Engineer: The target is a DUF504 domain-containing protein from Chloroflexota, possibly just one domain of it.

Target sequence: MAYSVIVHLMNEDPLLAETERLPEPGDVTMTLSHARRRDGRRPHYLTQGITEIILPMHRVSFIEVVPDEKEEEEEVVFYRD

Starting antibody Fv, with heavy (HC) and light (LC) chains each numbered sequentially: VH: QVQLVQSGAEVKKPGESVKVSCKASGYTFSIKATHWVRQAPGQGLEWMGWIVAIFGASQYNEKFKGRVTITADKSTSTAYMELSSLRSEDTAVYYCARLNGAFDYWGQGTTVTVSS VL: DIQMTQSPSSLSASVGDRVTITCKASQNIDKELAWYQQKPGKAPKLLISSANILQSGVPSRFSGSGSGTDFTLTISSLQPEDFATYFCQQSESLPLTFGQGTKVEIK

This is the structural model for those sequences.
Amino acid sequence: MAYSVIVHLMNEDPLLAETERLPEPGDVTMTLSHARRRDGRRPHYLTQGITEIILPMHRVSFIEVVPDEKEEEEEVVFYRD
Amino acid sequence: QVQLVQSGAEVKKPGESVKVSCKASGYTFSIKATHWVRQAPGQGLEWMGWIVAIFGASQYNEKFKGRVTITADKSTSTAYMELSSLRSEDTAVYYCARLNGAFDYWGQGTTVTVSS
Amino acid sequence: DIQMTQSPSSLSASVGDRVTITCKASQNIDKELAWYQQKPGKAPKLLISSANILQSGVPSRFSGSGSGTDFTLTISSLQPEDFATYFCQQSESLPLTFGQGTKVEIK
């Protein structure tokens, strides 16, 4: 259900995170879960134990939406006619 | 379920190389950092380096410079660690682990034995 | 590099005892410290992150405390399944470093 995102910030290193909902036109904030640095460490400016942050969109340069990875094989479709 | 599954044990001679694989499942591998940590028999844990597949970025412990290469394949959700110019002191169990604030999931470990 | 020093290196205790393991960092690491449990032949298991945040599924008899350079892992009432080696690990700076381990033996 969650999206994996790379949030590029104005004048800061990007955050890697999850979000339940991608931003829509007119949104002034977005909520990120488990924001982390590229190497997986916690951003030093967050209080420990905090797993969600609300990020003002004016701090965002652009967002990359990482496609979900899943183990799939093509299903064989059967028709019974 | 998050899982990291590593390749099997290896026996090597000094001067050879070893490449250990770590296949991830149950999460979006390309955006999570995969780290490599080794443990010599009866010893503590030693960090070797990390990679995030989507960036292709990696960083190594200076102790291993020139001998360790960490790579990843997004299409198979697999990380690799290659250690070259093996020495007897490289005999250890090699772990991959996901860093998400802390090392929350670990592979089962790969025993590499370097003997003359 | 930040050195992590654990004490004691080993200890023996009885079921029901309160066990305390300490970890000292060579420089300030704020609360960027994790504790792991490792049983023979197994990978380490995360117990505590950020010095005092108990991981989901870890029994509440485990607790962590400390900030800066001095950290403590406490097992309030030792159980037979707690026989293991415990490691601290700092994530303040790279290279990531671990304490040398504390072996807990149950007698």
């Amino acid at each position: 259900m969650a999206y994996s995102v790379i949030v590029h910030l104005m004048n800061e290193d990007p955050l890697l995170a999850e979000t339940e909902r991608l931003p829509e036109p007119g949104d002034v904030t977005m909520t990120l879960s488990h924001a982390r640095r590229r190497d997986g460490r916690r951003p030093h400016y967050l209080t420990q134990g905090i797993t969600e942050i609300i990020l003002p969109m004016h701090r965002v340069s652009f967002i990359e939406v990482v496609p979900d990875e899943k183990e799939e094989e093509e299903e064989v479709v059967f028709y019974r006619d | 379920q998050v899982q990291l599954v590593q390749s099997g044990a290896e026996v090597k001679k000094p001067g050879e190389s070893v490449k250990v694989s770590c296949k991830a499942s149950g999460y979006t591998f390309s955006i999570k950092a995969t780290h490599w940590v080794r443990q010599a028999p009866g010893q503590g844990l030693e960090w070797m380096g990390w990679i995030v597949a989507i960036f292709g970025a990696s960083q190594y412990n200076e102790k291993f410079k020139g001998r360790v290469t960490i790579t990843a394949d997004k299409s198979t959700s697999t990380a690799y660690m290659e250690l070259s110019s093996l020495r007897s002191e490289d005999t250890a169990v090699y772990y991959c682990a996901r860093l998400n604030g802390a090392f929350d999931y670990w592979g089962q470990g790969t025993t590499v034995t370097v003997s003359s | 590099d930040i050195q992590m020093t654990q004490s004691p290196s080993s200890l023996s205790a009885s079921v029901g005892d309160r066990v305390t393991i300490t970890c000292k960092a060579s420089q300030n690491i704020d609360k960027e410290l994790a504790w792991y449990q490792q049983k023979p032949g197994k990978a380490p298991k995360l117990l505590i992150s950020s010095a005092n945040i108990l991981q989901s599924g870890v029994p509440s008899r485990f607790s962590g405390s400390g900030s800066g350079t001095d950290f403590t892992l406490t097992i309030s009432s030792l159980q037979p399944e707690d026989f293991a080696t415990y490691f601290c690990q700092q994530s303040e700076s790279l290279p990531l470093t671990f304490g040398q381990g504390t072996k807990v033996e149950i007698k």

Analyst: Every structure and outcome here is predicted by a structural model, and none is verified by measurement.

Engineer: What does LC E32D do? Glu32, in CDR-L1, forms a salt bridge with target Arg42.

Analyst: The calculation is indifferent, so the parent stays. Asp32 keeps the bridge, which suggests that either length of acid can reach this arginine.

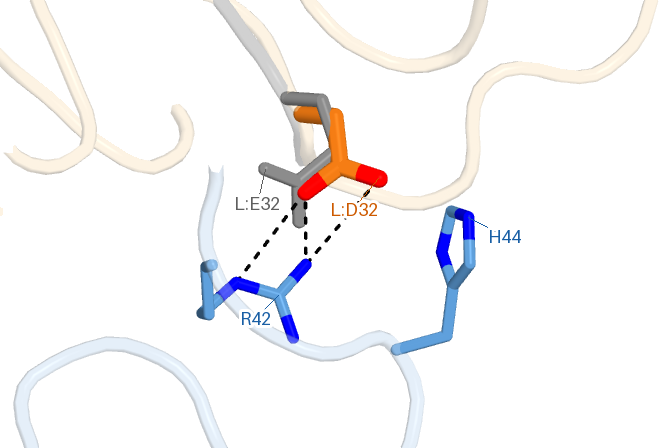
LC E32D beside target Arg42 and His44, with the old side chain gray, the new one orange and target residues blue. Throughout, dashed lines are the polar contacts of just the one model drawn; the text follows the consensus of the predictions, so the two can differ.

Engineer: How about HC V52I/F55A/LC L96K? In CDR-H2, Val52 grazes target Arg38, while Phe55 lies against target Ile6, Leu16 and Arg38. LC Leu96 just reaches target Arg41.

Analyst: The calculation strongly disfavors this variant and cannot place it reliably. Alanine removes a ring covering hydrophobic surface, and lysine may put positive charge near target Arg41, but the mutations can't be judged separately.

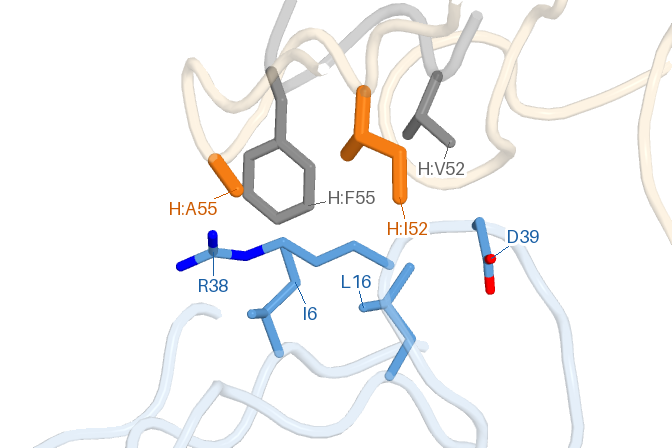
HC V52I/F55A with target Ile6, Leu16, Arg38 and Asp39.

Engineer: And HC H35N/I54Y/LC L94Q? HC His35 hydrogen-bonds to the backbone of target Asp39, HC Ile54 contacts target Ile6 and Val66, and LC Leu94 rests on target Arg41.

Analyst: It is heavily disfavored, with no dependable docked arrangement. Asparagine may be too short for the hydrogen bond, tyrosine too bulky, or glutamine too polar.

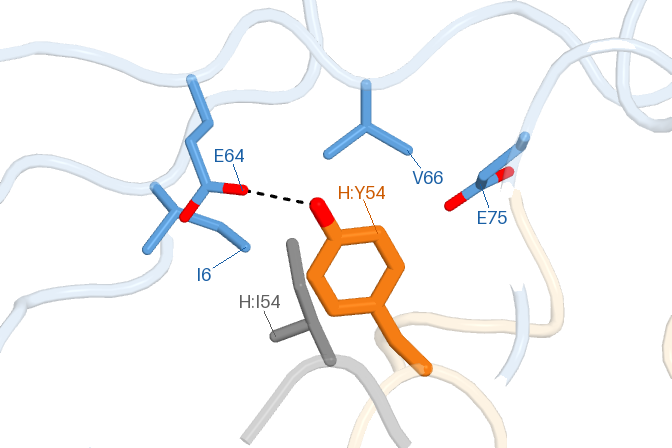
HC I54Y with target Ile6, Glu64, Val66 and Glu75.

Engineer: Take LC S91Y. Ser91, in CDR-L3, sits against target Arg41 and hydrogen-bonds to it through its own backbone.

Analyst: That is disfavored by the calculation. Tyr91 hardly meets Arg41 and the hydrogen bond is gone, although LC Glu32 gains one to target Gln48. The ring probably disturbs a close fit that a small residue allows.

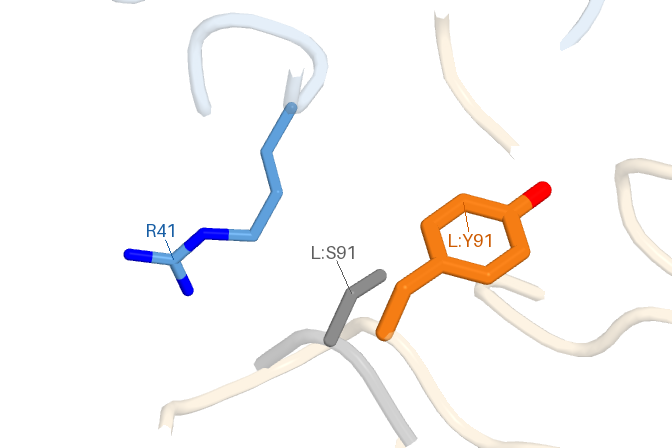
LC S91Y with target Arg41.

Engineer: What about LC S50P/S91R? Ser50, in CDR-L2, contacts target Gln48, and Ser91 holds target Arg41.

Analyst: The calculation disfavors the pair by a wide margin and leaves the complex uncertain. Arginine would bring bulk and like charge toward target Arg41, and proline could strain CDR-L2. Either might be responsible.

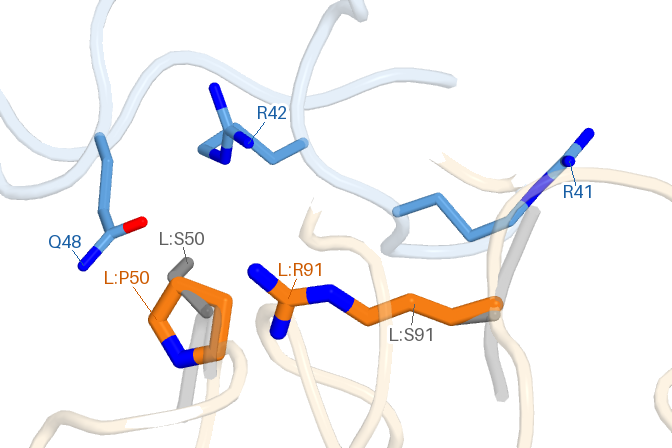
LC S50P/S91R with target Arg41, Arg42 and Gln48.

Engineer: LC Leu94 also leans on target Arg41. What happens with LC L94F?

Analyst: It is neither favored nor disfavored, and the parent keeps leucine. Phe94 retains Arg41 and also reaches target Asp39. There seems to be room for a ring, without much to gain from it.

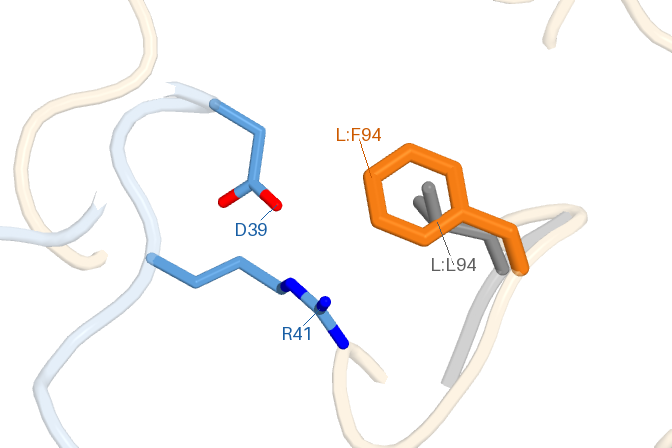
LC L94F with target Asp39 and Arg41.

Engineer: Suppose we combine HC T28S/LC S91Y. Thr28, in CDR-H1, hydrogen-bonds to target Ser4 and contacts target Glu69, while Ser91 has its backbone bond to target Arg41.

Analyst: This combination is disfavored, and its geometry is too uncertain to read. S91Y is disfavored alone and could account for that, so we learn little about Ser28.

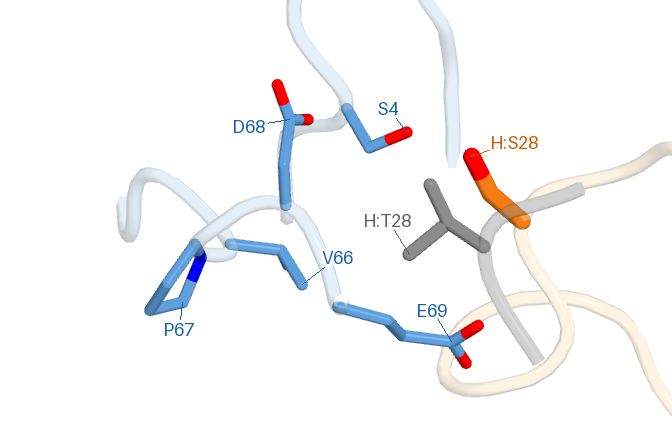
HC T28S with target Ser4, Val66, Pro67, Asp68 and Glu69.

Engineer: What about HC I31M? Ile31, in CDR-H1, nestles among target Ser4, Val5, Ile6, Leu16 and Val66.

Analyst: The calculation favors it, and it becomes the parent. Met31 keeps those contacts and adds a hydrogen bond from its backbone to target Arg36, while HC Val52 settles against target Arg38. The HC Lys32 salt bridge to target Glu18 and the HC Ser77 hydrogen bond to target Glu69 are lost. Flexible, unbranched methionine probably lets the loop sit better on this largely hydrophobic patch.

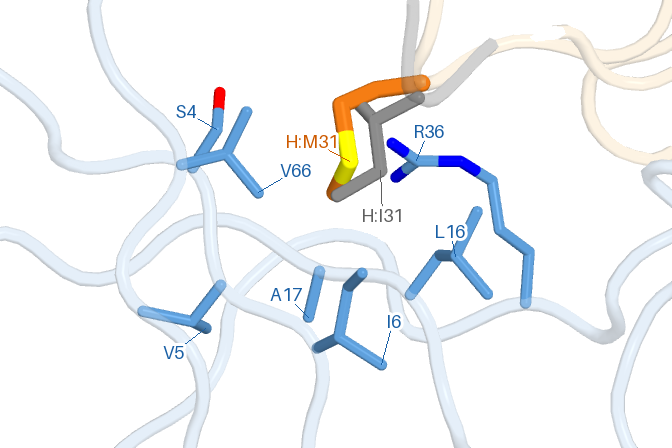
HC I31M with target Ser4, Val5, Ile6, Leu16, Ala17, Arg36 and Val66.

Engineer: In the same loop, consider HC Y27F/T28P/S30W. Tyr27 brushes target Lys70, Thr28 now only skims target Ser4, Glu69 and Lys70, and Ser30 hydrogen-bonds to Glu69 through both backbone and side chain.

Analyst: These are disfavored together. Phe27 and Pro28 make no lasting target contact, and Trp30 lies against target Val66, Asp68 and Lys70 without the bonds to Glu69. Trading those bonds for bulk may be costly, though proline could also reshape the loop.

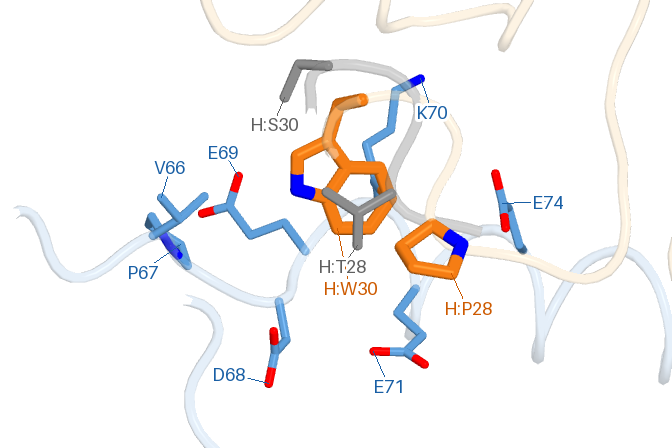
HC T28P/S30W with target Val66, Asp68, Glu69, Lys70 and neighboring residues.

Engineer: How does HC Y27F/F29K/L99F fare? Tyr27 and Phe29 lightly touch target Lys70 and Glu69, respectively. Leu99, in CDR-H3, rests against target Gly40 and Arg41.

Analyst: It is strongly disfavored, and no trustworthy complex emerges. Phe29 typically supports CDR-H1 from inside, a role lysine suits poorly, and Phe99 might crowd the target loop. Both explanations are conjecture.

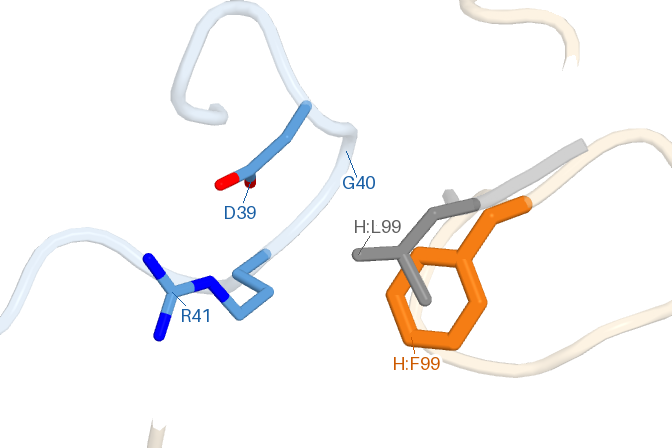
HC L99F with target Asp39, Gly40 and Arg41.

Engineer: What of HC I54V/A57E, in CDR-H2? Ile54 contacts target Ile6 and Val66, and Ala57 scarcely reaches target Arg38.

Analyst: Favored by the calculation, this pair is carried forward. Val54 preserves the hydrophobic contacts, while Glu57 lies along Arg38 and forms a salt bridge with it. That charge pairing is the likelier source of the gain, but neither mutation appears alone.

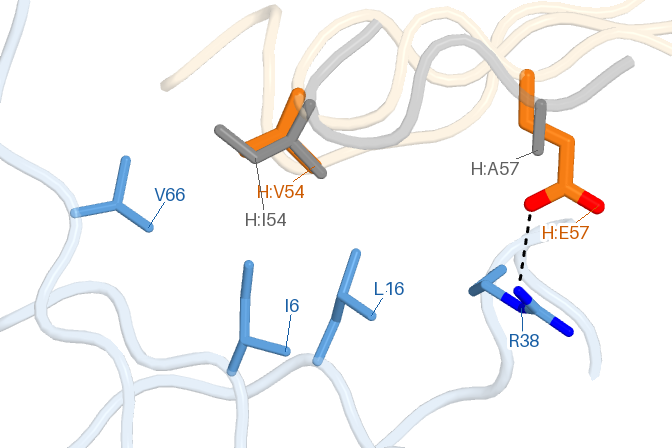
HC I54V/A57E with target Ile6, Leu16, Arg38 and Val66.

Engineer: And LC K31N/S91P? Lys31, in CDR-L1, lies against target Gln48, and Ser91 still bonds to target Arg41.

Analyst: The calculation disfavors this variant. Asn31 gains hydrogen bonds to target Arg42 and Gln48, but Pro91 loses the bond to Arg41 and most of the contact. As with tyrosine, weakening that hold plausibly outweighs gains elsewhere.

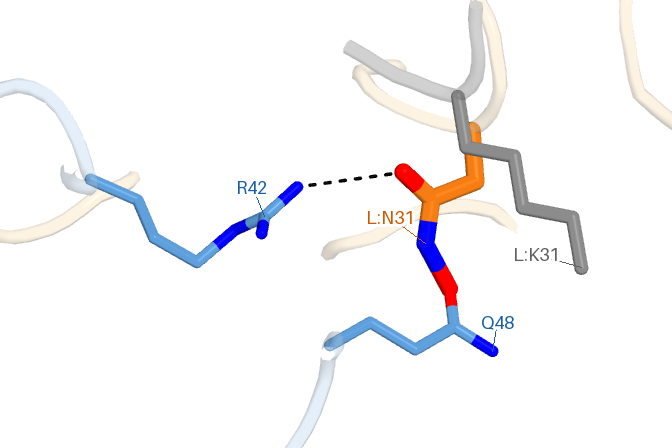
LC K31N with target Arg42 and Gln48.

Engineer: What does HC G101Y do? Gly101, in CDR-H3, makes a backbone-to-backbone hydrogen bond with target Gly40.

Analyst: It is favored and joins the parent. Tyr101 keeps that bond, adds one to the backbone of target Ala35, and fits against target His34, Ala35, Arg36, Arg41 and Arg42. The ring apparently fills space that glycine leaves empty, and tyrosine suits an arginine-rich loop because it offers both a flat face and a polar tip.

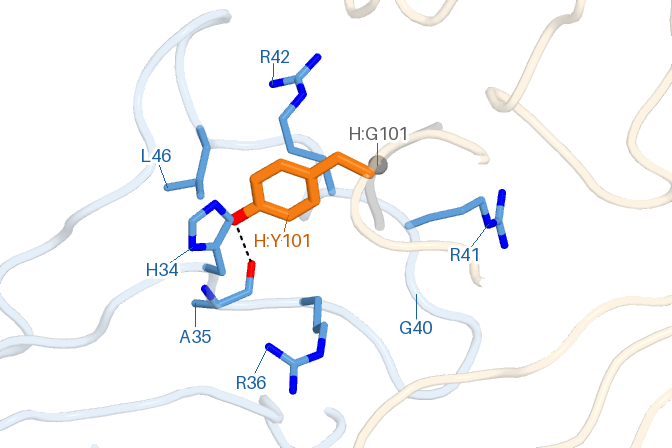
HC G101Y with target His34, Ala35, Arg36, Gly40, Arg41, Arg42 and Leu46.

Engineer: Consider HC T28S/L99S/LC I53H. Thr28 grazes target Ser4, Leu99 covers target Gly40 and Arg41, and Ile53, in CDR-L2, contacts target Gly49.

Analyst: That set is disfavored by the calculation. Ser28 remains marginal, His53 adds contact with target Gln48, and HC Lys32 regains its bridge to target Glu18. Ser99 hydrogen-bonds to the backbone of target Asp39 and keeps Gly40, but lets go of Arg41. That lost packing is a plausible cause, though it isn't isolated.

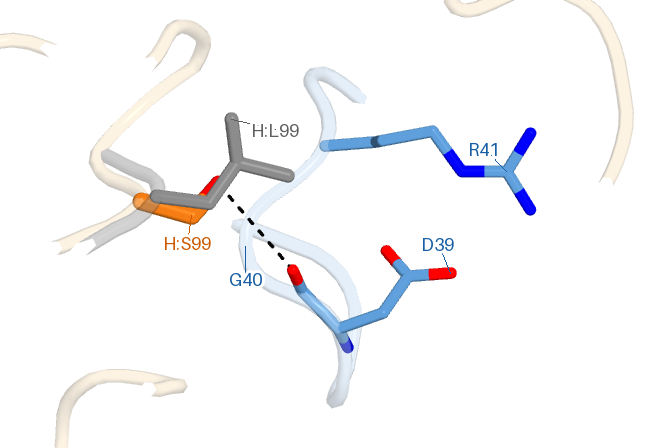
HC L99S with target Asp39, Gly40 and Arg41.

Engineer: What about HC V52L/LC K31H/S50G? HC Val52 sits against target Arg38, and LC Lys31 and Ser50 both contact target Gln48.

Analyst: The calculation favors this variant, making it the new parent. Leu52 reaches target Leu16 as well as Arg38, while HC Phe55 gives up Leu16. His31 keeps Gln48, and Gly50 only brushes it and target Arg42. LC Ile53 now meets Gln48, and the HC Phe29 backbone hydrogen-bonds to target Glu69. Leucine's longer reach may help, as may less positive charge near Arg42, but the credit can't be divided.

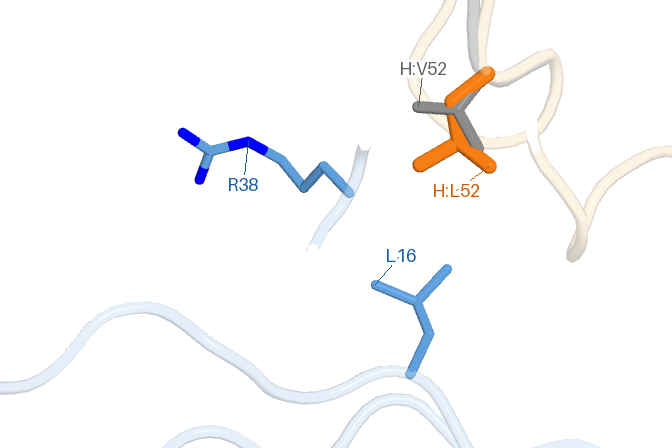
HC V52L with target Leu16 and Arg38.

Engineer: Which design comes out best overall?

Analyst: That last variant, carrying HC I31M/V52L/I54V/A57E/G101Y/LC K31H/S50G. It is strongly favored over the start, and its interface is predicted with confidence.

Final sequence: VH: QVQLVQSGAEVKKPGESVKVSCKASGYTFSMKATHWVRQAPGQGLEWMGWILAVFGESQYNEKFKGRVTITADKSTSTAYMELSSLRSEDTAVYYCARLNYAFDYWGQGTTVTVSS VL: DIQMTQSPSSLSASVGDRVTITCKASQNIDHELAWYQQKPGKAPKLLISGANILQSGVPSRFSGSGSGTDFTLTISSLQPEDFATYFCQQSESLPLTFGQGTKVEIK

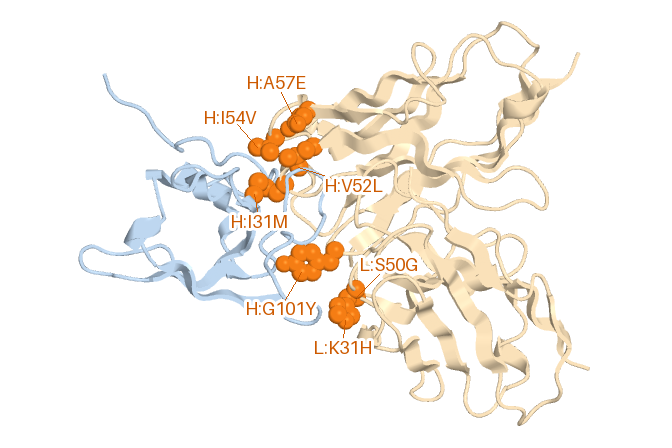
The final complex, with the target pale blue, the binder pale orange and side chains that differ from the start as orange spheres.

Engineer: So what does this target want from a binder?

Analyst: The predictions favor hydrophobic cover for the target's strand residues Val5, Ile6 and Leu16, and for nearby Val66. Flexible HC Met31 provides it, supported by aliphatic residues at HC 52 and 54 and the ring of HC Phe55.

For the target loop from His34 to Arg42, they favor close packing and backbone hydrogen bonds. HC Tyr101 is the clearest gain there, while HC His35 bonds to target Asp39, and HC Trp50 lies against target Arg38 and Asp39. Acids complement the arginines, with HC Glu57 facing target Arg38 and either glutamate or aspartate at LC 32 facing target Arg42. Target Arg41 is held by small LC Ser91, the LC Glu92 backbone, HC Leu99, and leucine or phenylalanine at LC 94.

The predictions argue against replacing LC Ser91, most directly with tyrosine. Less certainly, since the mutations come in groups, they discourage shrinking HC Phe55, replacing HC Leu99 or adding positive charge near target Arg41. Extra hydrogen bonds do not ensure a gain, and variants that loosen the hold on Arg41 are disfavored despite making new ones.